# Designing a nanobody against a DUF1540 domain-containing protein

The target is a DUF1540 domain-containing protein from Lachnospiraceae.

Target sequence: MTNLECSVRNCLYNEENRCCKGEIKVGGDEANRTEETCCRSFVERARNVYSNVSGQPSERLQVRCTAANCKYNDSWKCSASHIGIAGSNATNWEDTECSSFRLS

Starting nanobody, numbered sequentially along the chain: EVQLVESGGGLVQAGESLRLSCAASGSISDIEFAGWYRQPPGKQREGVAAIDEDGILLYAESVKGRFAISKANAKNTVYLQMNSLRPEDTAVYYCKVIVDFKSYWGQGTQVTVSS

A model of the two together, with the target as the first chain:
Amino acid sequence: MTNLECSVRNCLYNEENRCCKGEIKVGGDEANRTEETCCRSFVERARNVYSNVSGQPSERLQVRCTAANCKYNDSWKCSASHIGIAGSNATNWEDTECSSFRLS
Amino acid sequence: EVQLVESGGGLVQAGESLRLSCAASGSISDIEFAGWYRQPPGKQREGVAAIDEDGILLYAESVKGRFAISKANAKNTVYLQMNSLRPEDTAVYYCKVIVDFKSYWGQGTQVTVSS
């Protein structure tokens, strides 16, 4: 389990900088920089207010990660105790990034 | 490549029901996200209902209790059951799915609810 702070407020799953999913997928197979990573679980929020999410926002969740060059990647899972996901004004998953990426 | 075909729209009277279908075809892996969106006349497109691979359900407040999204994975089909329809539900309804991290949109189906 990893503590997550997500600043991508226009993500459908974002609630007060927490994520309503129990698991997210971080991409960036050949990433050497944070900007080359992404949250592939991102879905752009519609302009109207959604309510009654069956998932609950949580500070902790599972992180699957394909960024093989990240020092925290341990067998395709994130071993960091805390990570951030960034990407203000994202319109797709490519506009997001894992701000905690560290080249190993 | 995924192709989506929406069906089930039409003209109905207030209080009646419709069931929209969105059938996905082509190179199909598991559907990671499915959502229904609508564009009322003269307004911006808005979200209606969504379901994801984890079973998380989301509904716009205006349709909660009246609409139900579901999916039949064996048929790669997403449904929107629309009960107790109101004239305000009149819109072009669009299906969106995410497959293999790519978003696909349907062509839209018109739903018109008369008083």

Every structure here, and every judgement that a change strengthens, weakens or preserves binding, is computed rather than measured.

## Variant 1

For the binder in complex with the target, combining p.Ile56Lys, p.Leu57Ser and p.Phe101Tyr is predicted to reduce affinity sharply. In the starting binder, Ile56 in CDR2 rests against target Tyr13 and Lys21, and the Leu57 backbone hydrogen-bonds to target Ser54. Phe101 in CDR3 lies against target Lys25 and Arg40, with a backbone hydrogen bond to target Trp93.

The variant has no reliable modelled pose. A lysine beside target Lys21 could be repelled, but the three changes cannot be separated. The starting design remains the running best.

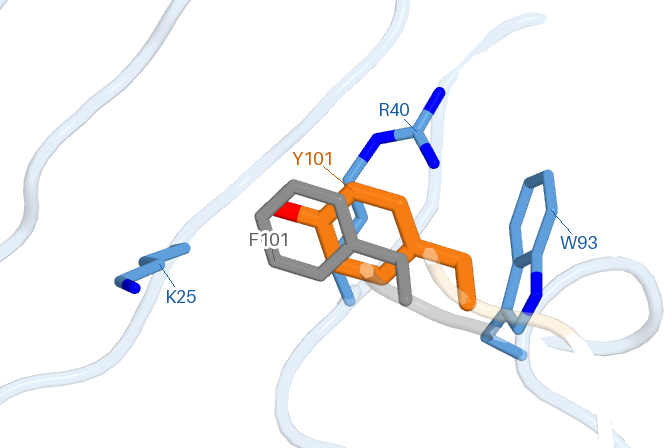
Close-up of p.Phe101Tyr with target Lys25, Arg40 and Trp93, showing the old side chain in gray, the new one in orange and the target's residues in blue. Only one of the repeated predictions is pictured each time, with dashes for its possible hydrogen bonds; the text counts only contacts that most of the models share.

## Variant 2

My read on p.Phe33Tyr, p.Glu53Tyr and p.Asp54Tyr is a large predicted loss in affinity. Binder Phe33 in CDR1 touches target Leu12 and Val43, while binder Glu53 and Asp54 form salt bridges with target Lys25 and Lys21, respectively. Tyrosine cannot replace those charges, and it adds a hydroxyl to the nonpolar contact at 33. Either effect may explain why no convincing complex emerges.

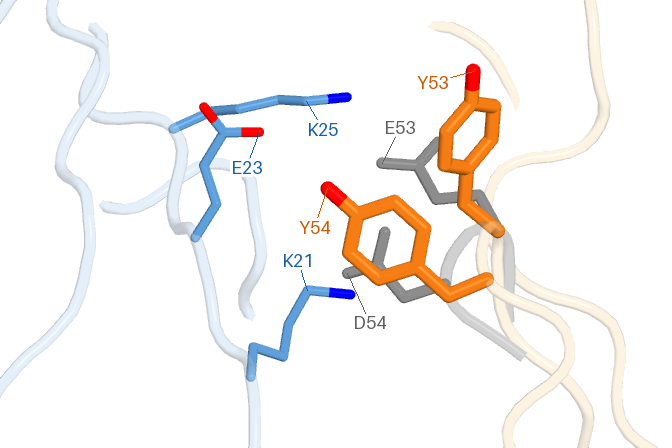
Changes p.Asp54Tyr and p.Glu53Tyr, laid onto the earlier design's pose, with target Lys21, Glu23 and Lys25.

## Variant 3

The p.Phe101Arg variant is predicted to bind far less tightly than the running best, and its placement on the target is uncertain. This single change tells us about one position. A ring can lie along the hydrocarbon stems of target Lys25 and Arg40, whereas arginine probably brings an unwelcome positive charge to their tips.

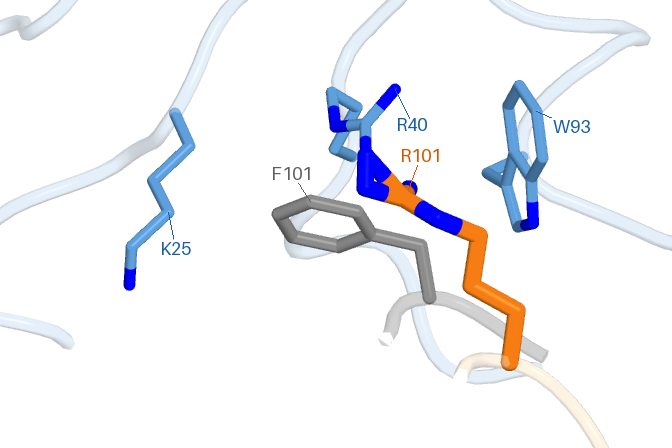
Change p.Phe101Arg with target Lys25, Arg40 and Trp93.

## Variant 4

As I see it, p.Asp52Phe with p.Leu57His and p.Phe101Tyr is a heavy loss for predicted binding. Binder Asp52 in CDR2 does several jobs: it touches and hydrogen-bonds to target Tyr13, and it pairs with target Lys21. Phenylalanine can supply neither the hydrogen bond nor the charge. That makes it a plausible culprit, though with three changes and no trustworthy pose we cannot be sure.

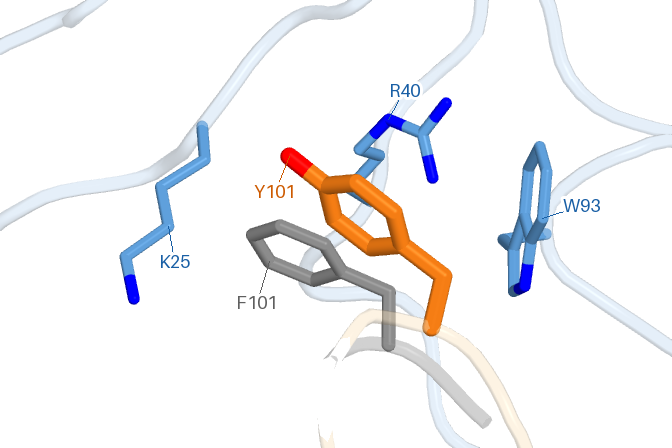
Change p.Phe101Tyr, laid onto the earlier design's pose, with target Lys25, Arg40 and Trp93.

## Variant 5

With p.Glu53Asp, the modelled complex seems about as tightly bound as before. Binder Glu53 pairs with target Lys25, and the shorter aspartate reaches both Lys25 and Lys21. Either acid appears to suit this site, and an additional salt bridge need not bring a gain. The change is not carried forward.

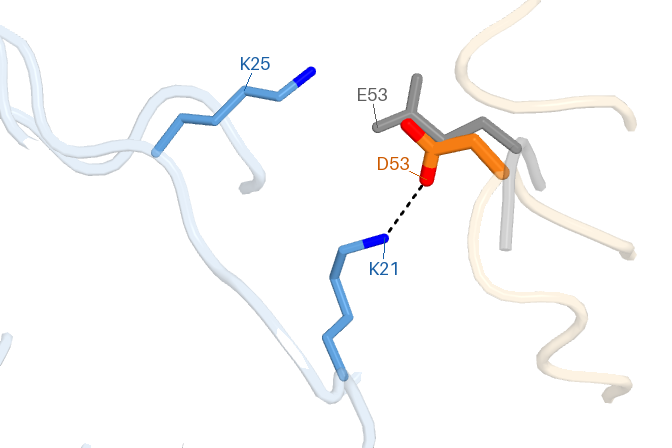
Change p.Glu53Asp with target Lys21 and Lys25.

## Variant 6

The variant carrying p.Asp52Gly, p.Glu53Leu and p.Leu57Phe shows greatly reduced predicted binding. It removes the binder acids that pair with target Lys21 and Lys25, along with the side chain that hydrogen-bonds to target Tyr13. No dependable pose is found. Lost charge pairing is a reasonable inference, although the larger residue at 57 may contribute.

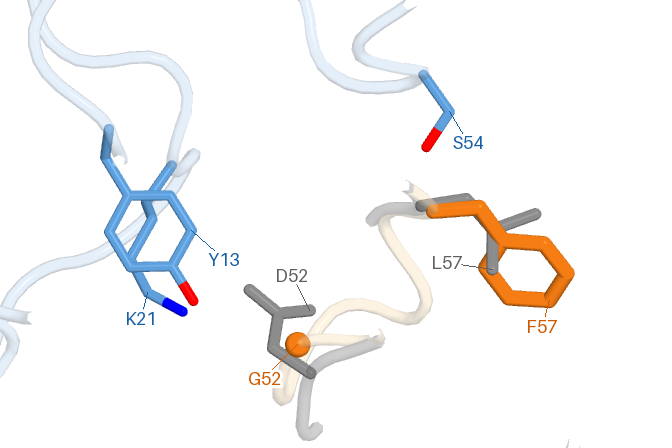
Changes p.Leu57Phe and p.Asp52Gly, laid onto the earlier design's pose, with target Tyr13, Lys21 and Ser54.

## Variant 7

In the complex, p.Leu58Phe is predicted to be an affinity-enhancing change. Binder Leu58 in CDR2 touches target Leu12 and Tyr50. Phenylalanine keeps these contacts and extends to target Tyr13, Val49 and Ser51. Its broad, flat ring probably covers this largely hydrophobic patch more completely. This variant becomes the running best.

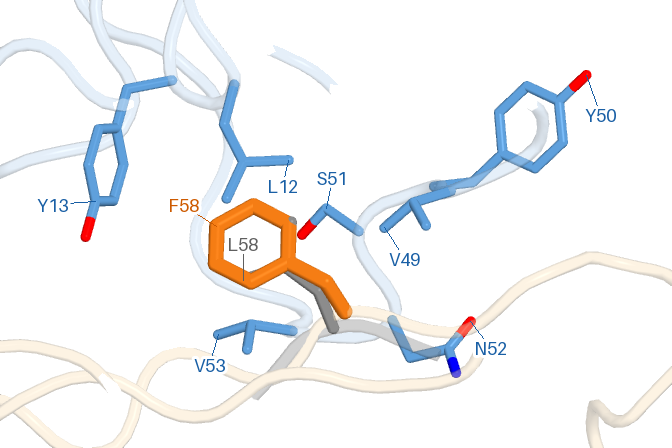
Change p.Leu58Phe with target Leu12, Tyr13 and Val49 through Val53.

## Variant 8

I read p.Ile56Leu, p.Phe101Tyr and p.Ser103Asp together as a predicted gain in affinity. In the running best, binder Ile56 packs only against target Lys21. Leucine, which branches farther from the backbone, also reaches target Tyr13 and Cys20. Binder Tyr101 retains the old ring's contacts and adds packing against target Trp93, while position 103 has no consistent contact with either side chain.

Elsewhere, binder Gly47 replaces Glu46 as a hydrogen-bond partner of target Asn48, and binder Leu57 settles against target Ser54. Fuller packing may explain the gain, but no single change earns the credit. All three are carried forward. Notice that p.Phe101Tyr also appears in variants 1 and 4: a poor combination does not condemn each of its members.

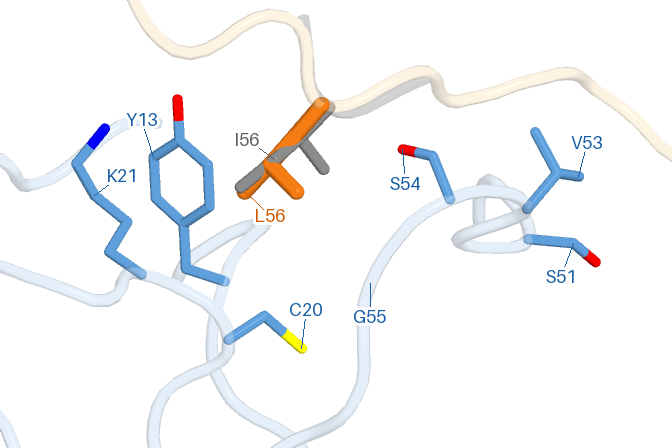
Change p.Ile56Leu with target Tyr13, Cys20, Lys21 and neighbouring residues.

## Variant 9

The variant with p.Ser29Gly, p.Asp30Glu and p.Leu57Ile is expected to bind about as tightly as the running best. Neither CDR1 position, 29 or 30, touches the target consistently before or after. At binder position 57, isoleucine preserves the backbone hydrogen bonds to target Val53 and Ser54 and the packing on Val53. It gives up packing on Ser54, while binder Phe58 gains contact with target Ser51. These small shifts seem to balance, and the running best stands.

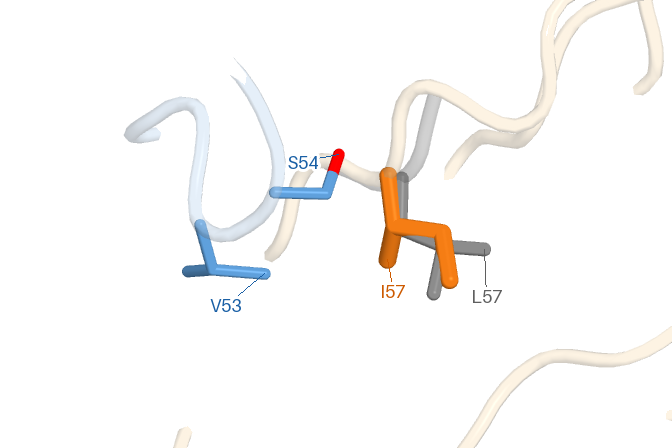
Change p.Leu57Ile with target Val53 and Ser54.

## Variant 10

To my eye, p.Ala50Asp with p.Ile98Val and p.Tyr101Leu is a major loss for predicted binding. Binder Ala50 only grazes target Tyr50, whereas aspartate presses against it and forms a hydrogen bond. Shortening binder Ile98 removes a faint contact with target Val43. Binder Leu101 still touches target Arg40 and Trp93, but loses Lys25 and the backbone hydrogen bond to Trp93.

New backbone hydrogen bonds also form with target Val49 and Tyr50, so added contacts are no guarantee. The costs may lie in partly burying a charge at 50 and giving up the ring at 101.

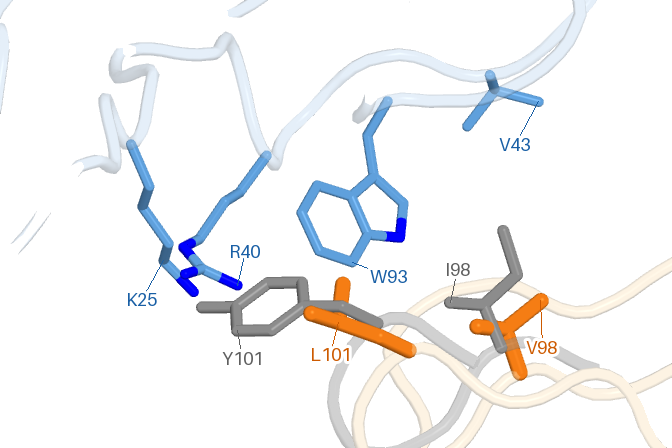
Changes p.Tyr101Leu and p.Ile98Val with target Lys25, Arg40, Val43 and Trp93.

## Variant 11

With p.Glu53Trp, p.Tyr59Ser and p.Tyr101Glu, the modelled complex seems much more loosely bound. Binder Trp53 loses the salt bridge to target Lys25 and finds no lasting replacement. Binder Ser59 keeps the backbone pairing with target Ser51, but no longer covers Val53 as tyrosine does. Binder Glu101 gains a salt bridge to target Arg40 while losing Lys25 and Trp93, and binder Glu61 loses its hydrogen bond to target Ser51. The new charge pair apparently cannot repay these combined losses.

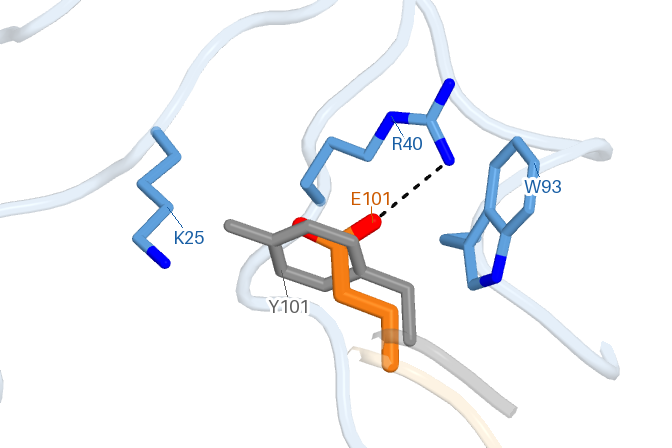
Change p.Tyr101Glu with target Lys25, Arg40 and Trp93.

## Variant 12

Combining p.Asp52Lys, p.Glu53Asp and p.Leu57Gln gives sharply reduced predicted binding, with no credible pose. Aspartate at 53 is tolerated alone in variant 5, which points toward the other changes. Binder Lys52 reverses the charge facing target Lys21, and binder Gln57 puts a polar group where leucine meets target Val53. Charge reversal seems the likelier problem, but it is not tested alone.

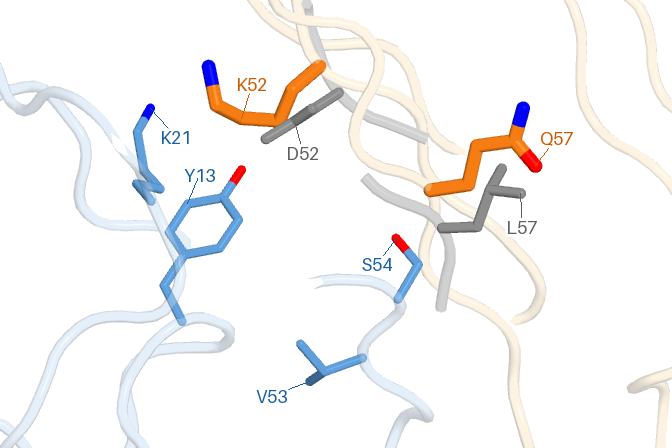
Changes p.Leu57Gln and p.Asp52Lys with target Tyr13, Lys21, Val53 and Ser54.

## Variant 13

For the bound nanobody, the combination of p.Asp30Pro, p.Glu32Gln and p.Leu57Ile is predicted to enhance affinity. Binder Ile57 behaves as in variant 9, keeping its backbone bonds and its packing on target Val53, and binder Phe58 again gains target Ser51. Positions 30 and 32 make no stable target contact before or after.

The contacts therefore do not explain why this variant fares better than variant 9. Proline might stiffen CDR1, or removing the acids might help indirectly. All three changes enter the running best.

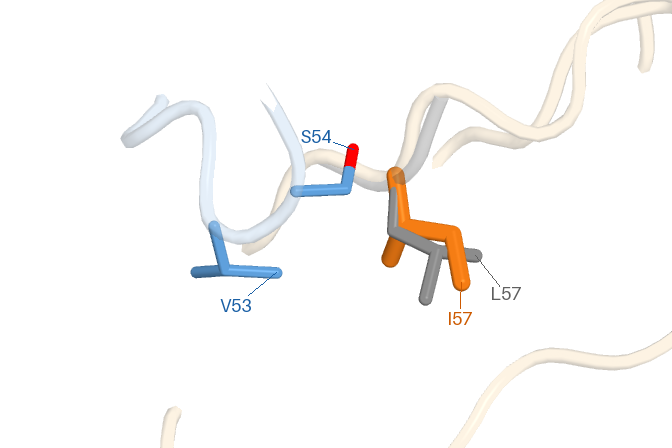
Change p.Leu57Ile with target Val53 and Ser54.

## Variant 14

My read on p.Gly55Tyr is probably no real difference in predicted affinity. Binder position 55 in CDR2 only brushes target Ser54, whether it holds glycine or tyrosine. There seems to be room for a ring here but little for it to touch. Glycine stays.

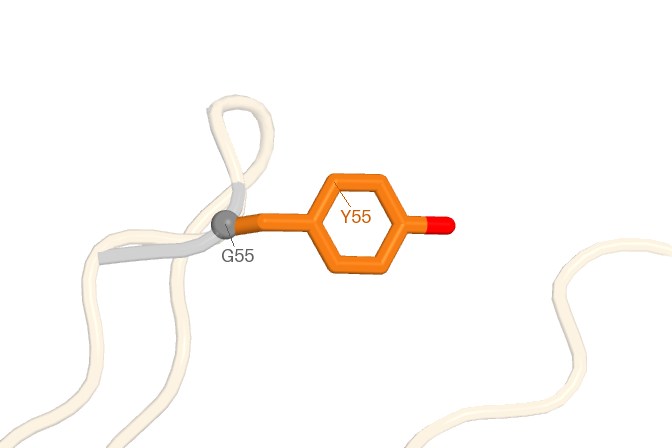
Change p.Gly55Tyr, with no target residue close enough to be drawn.

## Variant 15

The variant carrying p.Phe33Pro, p.Gly55Asp and p.Val99Ile is predicted to bind much less tightly than the running best. Binder Pro33 keeps target Val43 but loses Leu12. Position 55 remains marginal, and position 99 in CDR3 still has no regular partner.

Binder Glu53 gains a salt bridge to target Lys21, but the backbone hydrogen bonds from binder Gly47 to target Asn48 and from binder Tyr101 to target Trp93 disappear. Proline may both shrink the hydrophobic contact and disturb the fit, though its effect is not isolated.

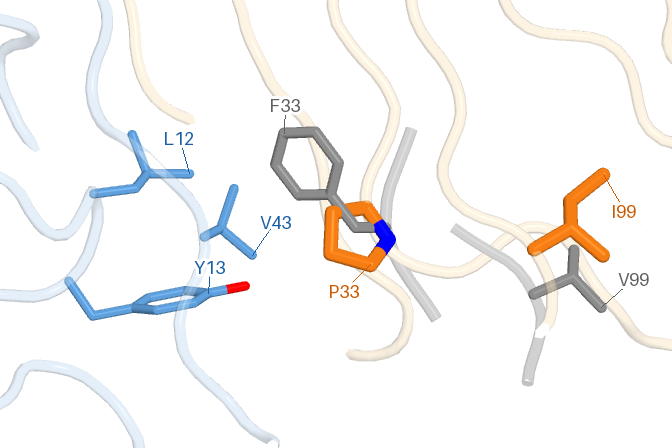
Changes p.Phe33Pro and p.Val99Ile with target Leu12, Tyr13 and Val43.

## Variant 16

The way I see it, p.Phe58Tyr with p.Tyr59Asp and p.Tyr101His is a large loss for predicted binding. Binder Tyr58 retains target Leu12, Tyr13, Tyr50 and Asn52 but loses Ser51. Binder Asp59 keeps its backbone pairing and loses the packing on target Val53, as serine does in variant 11. Binder His101 preserves the contacts with target Arg40 and Trp93. These modest contact changes only partly explain the drop, and the cost of bringing polar groups against nonpolar surfaces may add to it.

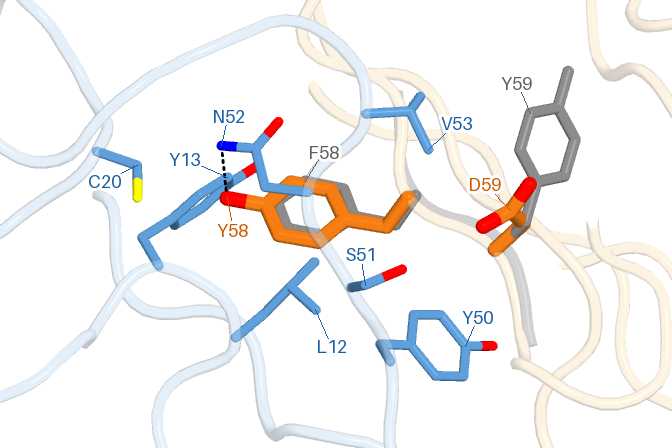
Changes p.Phe58Tyr and p.Tyr59Asp with target Leu12, Tyr13, Cys20 and Tyr50 through Val53.

## Variant 17

With p.Phe33Tyr, p.Asp54Asn and p.Phe58Leu, the predicted complex seems far more loosely bound. Binder Tyr33 keeps target Leu12 and Val43. Neutral Asn54 forfeits the salt bridge to target Lys21, although binder Glu53 picks one up. Binder Leu58 retreats to target Leu12 and Tyr50, and binder Leu56 loses target Cys20 and Lys21. Undoing the gain of variant 7 probably accounts for part of the decline.

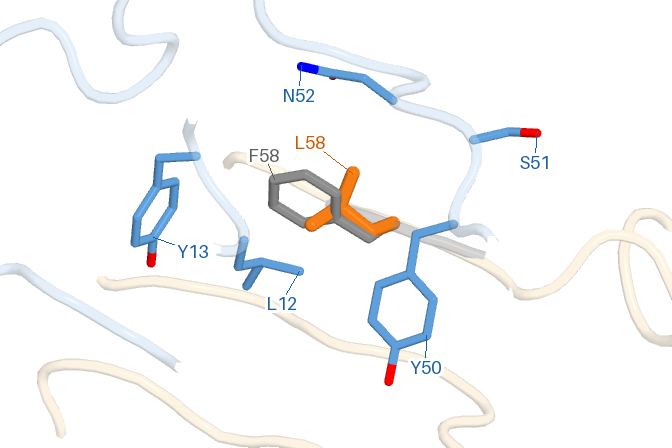
Change p.Phe58Leu with target Leu12, Tyr13, Tyr50, Ser51 and Asn52.

## Variant 18

The p.Phe58Asp variant shows severely reduced predicted binding. Aspartate touches target Asn52 and Val53 but abandons Leu12, Tyr13, Tyr50 and Ser51. The effect spreads: binder Ile57 and Gly47 lose backbone hydrogen bonds to target Val53 and Asn48, and binder Leu56 loses target Cys20. A new contact between binder Tyr37 and target Ala46 does not make up for this. Because the change is made alone, it is good evidence that a small, charged side chain suits this patch poorly.

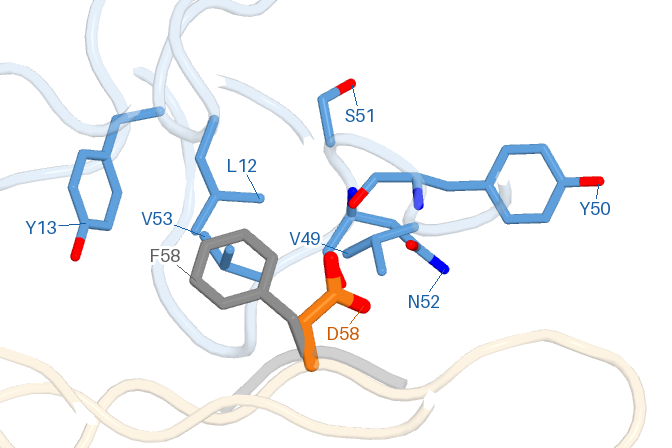
Change p.Phe58Asp with target Leu12, Tyr13 and Val49 through Val53.

## Variant 19

In the complex, p.Glu53Asp, p.Ile57His and p.Phe58Leu together are predicted to reduce affinity greatly. Binder Asp53 pairs with target Lys21 in place of Lys25. Binder His57 keeps the backbone hydrogen bonds but stops packing on target Val53, and binder Leu58 touches only target Leu12 and Asn52. Since aspartate at 53 is tolerated earlier, thinner packing at 57 and 58 is the more plausible cause.

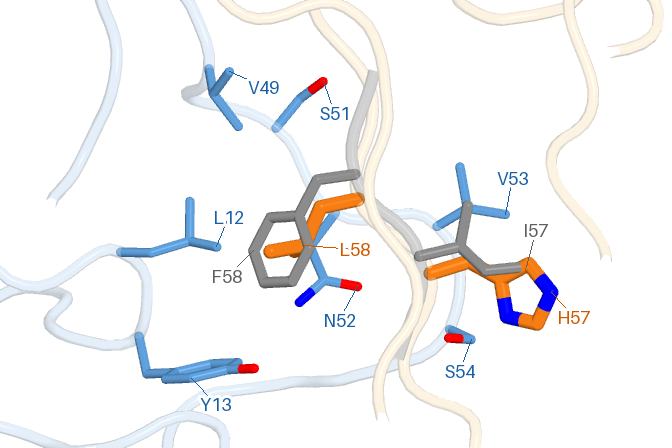
Changes p.Phe58Leu and p.Ile57His with target Leu12, Tyr13, Val49 and Ser51 through Ser54.

## What this target wants from a binder

The overall best is variant 13, which carries p.Asp30Pro, p.Glu32Gln, p.Ile56Leu, p.Leu57Ile, p.Leu58Phe, p.Phe101Tyr and p.Ser103Asp. It is predicted to bind far better than the starting design, with moderate confidence in the modelled interface.

Final sequence: EVQLVESGGGLVQAGESLRLSCAASGSISPIQFAGWYRQPPGKQREGVAAIDEDGLIFYAESVKGRFAISKANAKNTVYLQMNSLRPEDTAVYYCKVIVDYKDYWGQGTQVTVSS

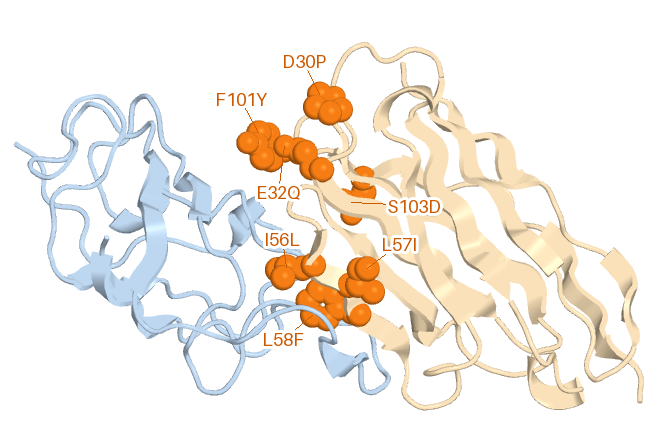
The whole final complex, with the target in pale blue, the binder in pale orange and the side chains that differ from the start as orange spheres.

The predictions favor an interface centred on CDR2. The clearest preference is phenylalanine at binder position 58, spread over target Leu12, Tyr13 and Tyr50 through Asn52. Around it, they favor leucine at 56 against target Tyr13, Cys20 and Lys21, a branched hydrophobic residue at 57, and tyrosine at 59, though these are tested only in combinations. The last two cover target Val53 while their backbones pair with target Val53 and Ser51.

The predictions also favor keeping acids at binder positions 52 to 54, facing target Lys21 and Lys25, with either glutamate or aspartate at 53. Outside CDR2, the best design keeps binder Phe33 on target Leu12 and Val43, and an aromatic ring at 101 against target Arg40 and Trp93. Binder framework residues Gln44, Glu46 through Val48, Glu61 and Lys64 support the interface along the target stretch from Arg47 to Val53.

On this computed evidence, avoid arginine at binder position 101 and a smaller or charged residue at 58. Be wary of removing the CDR2 acids or trading hydrophobic packing for a new polar contact, and expect little from added bulk at 55.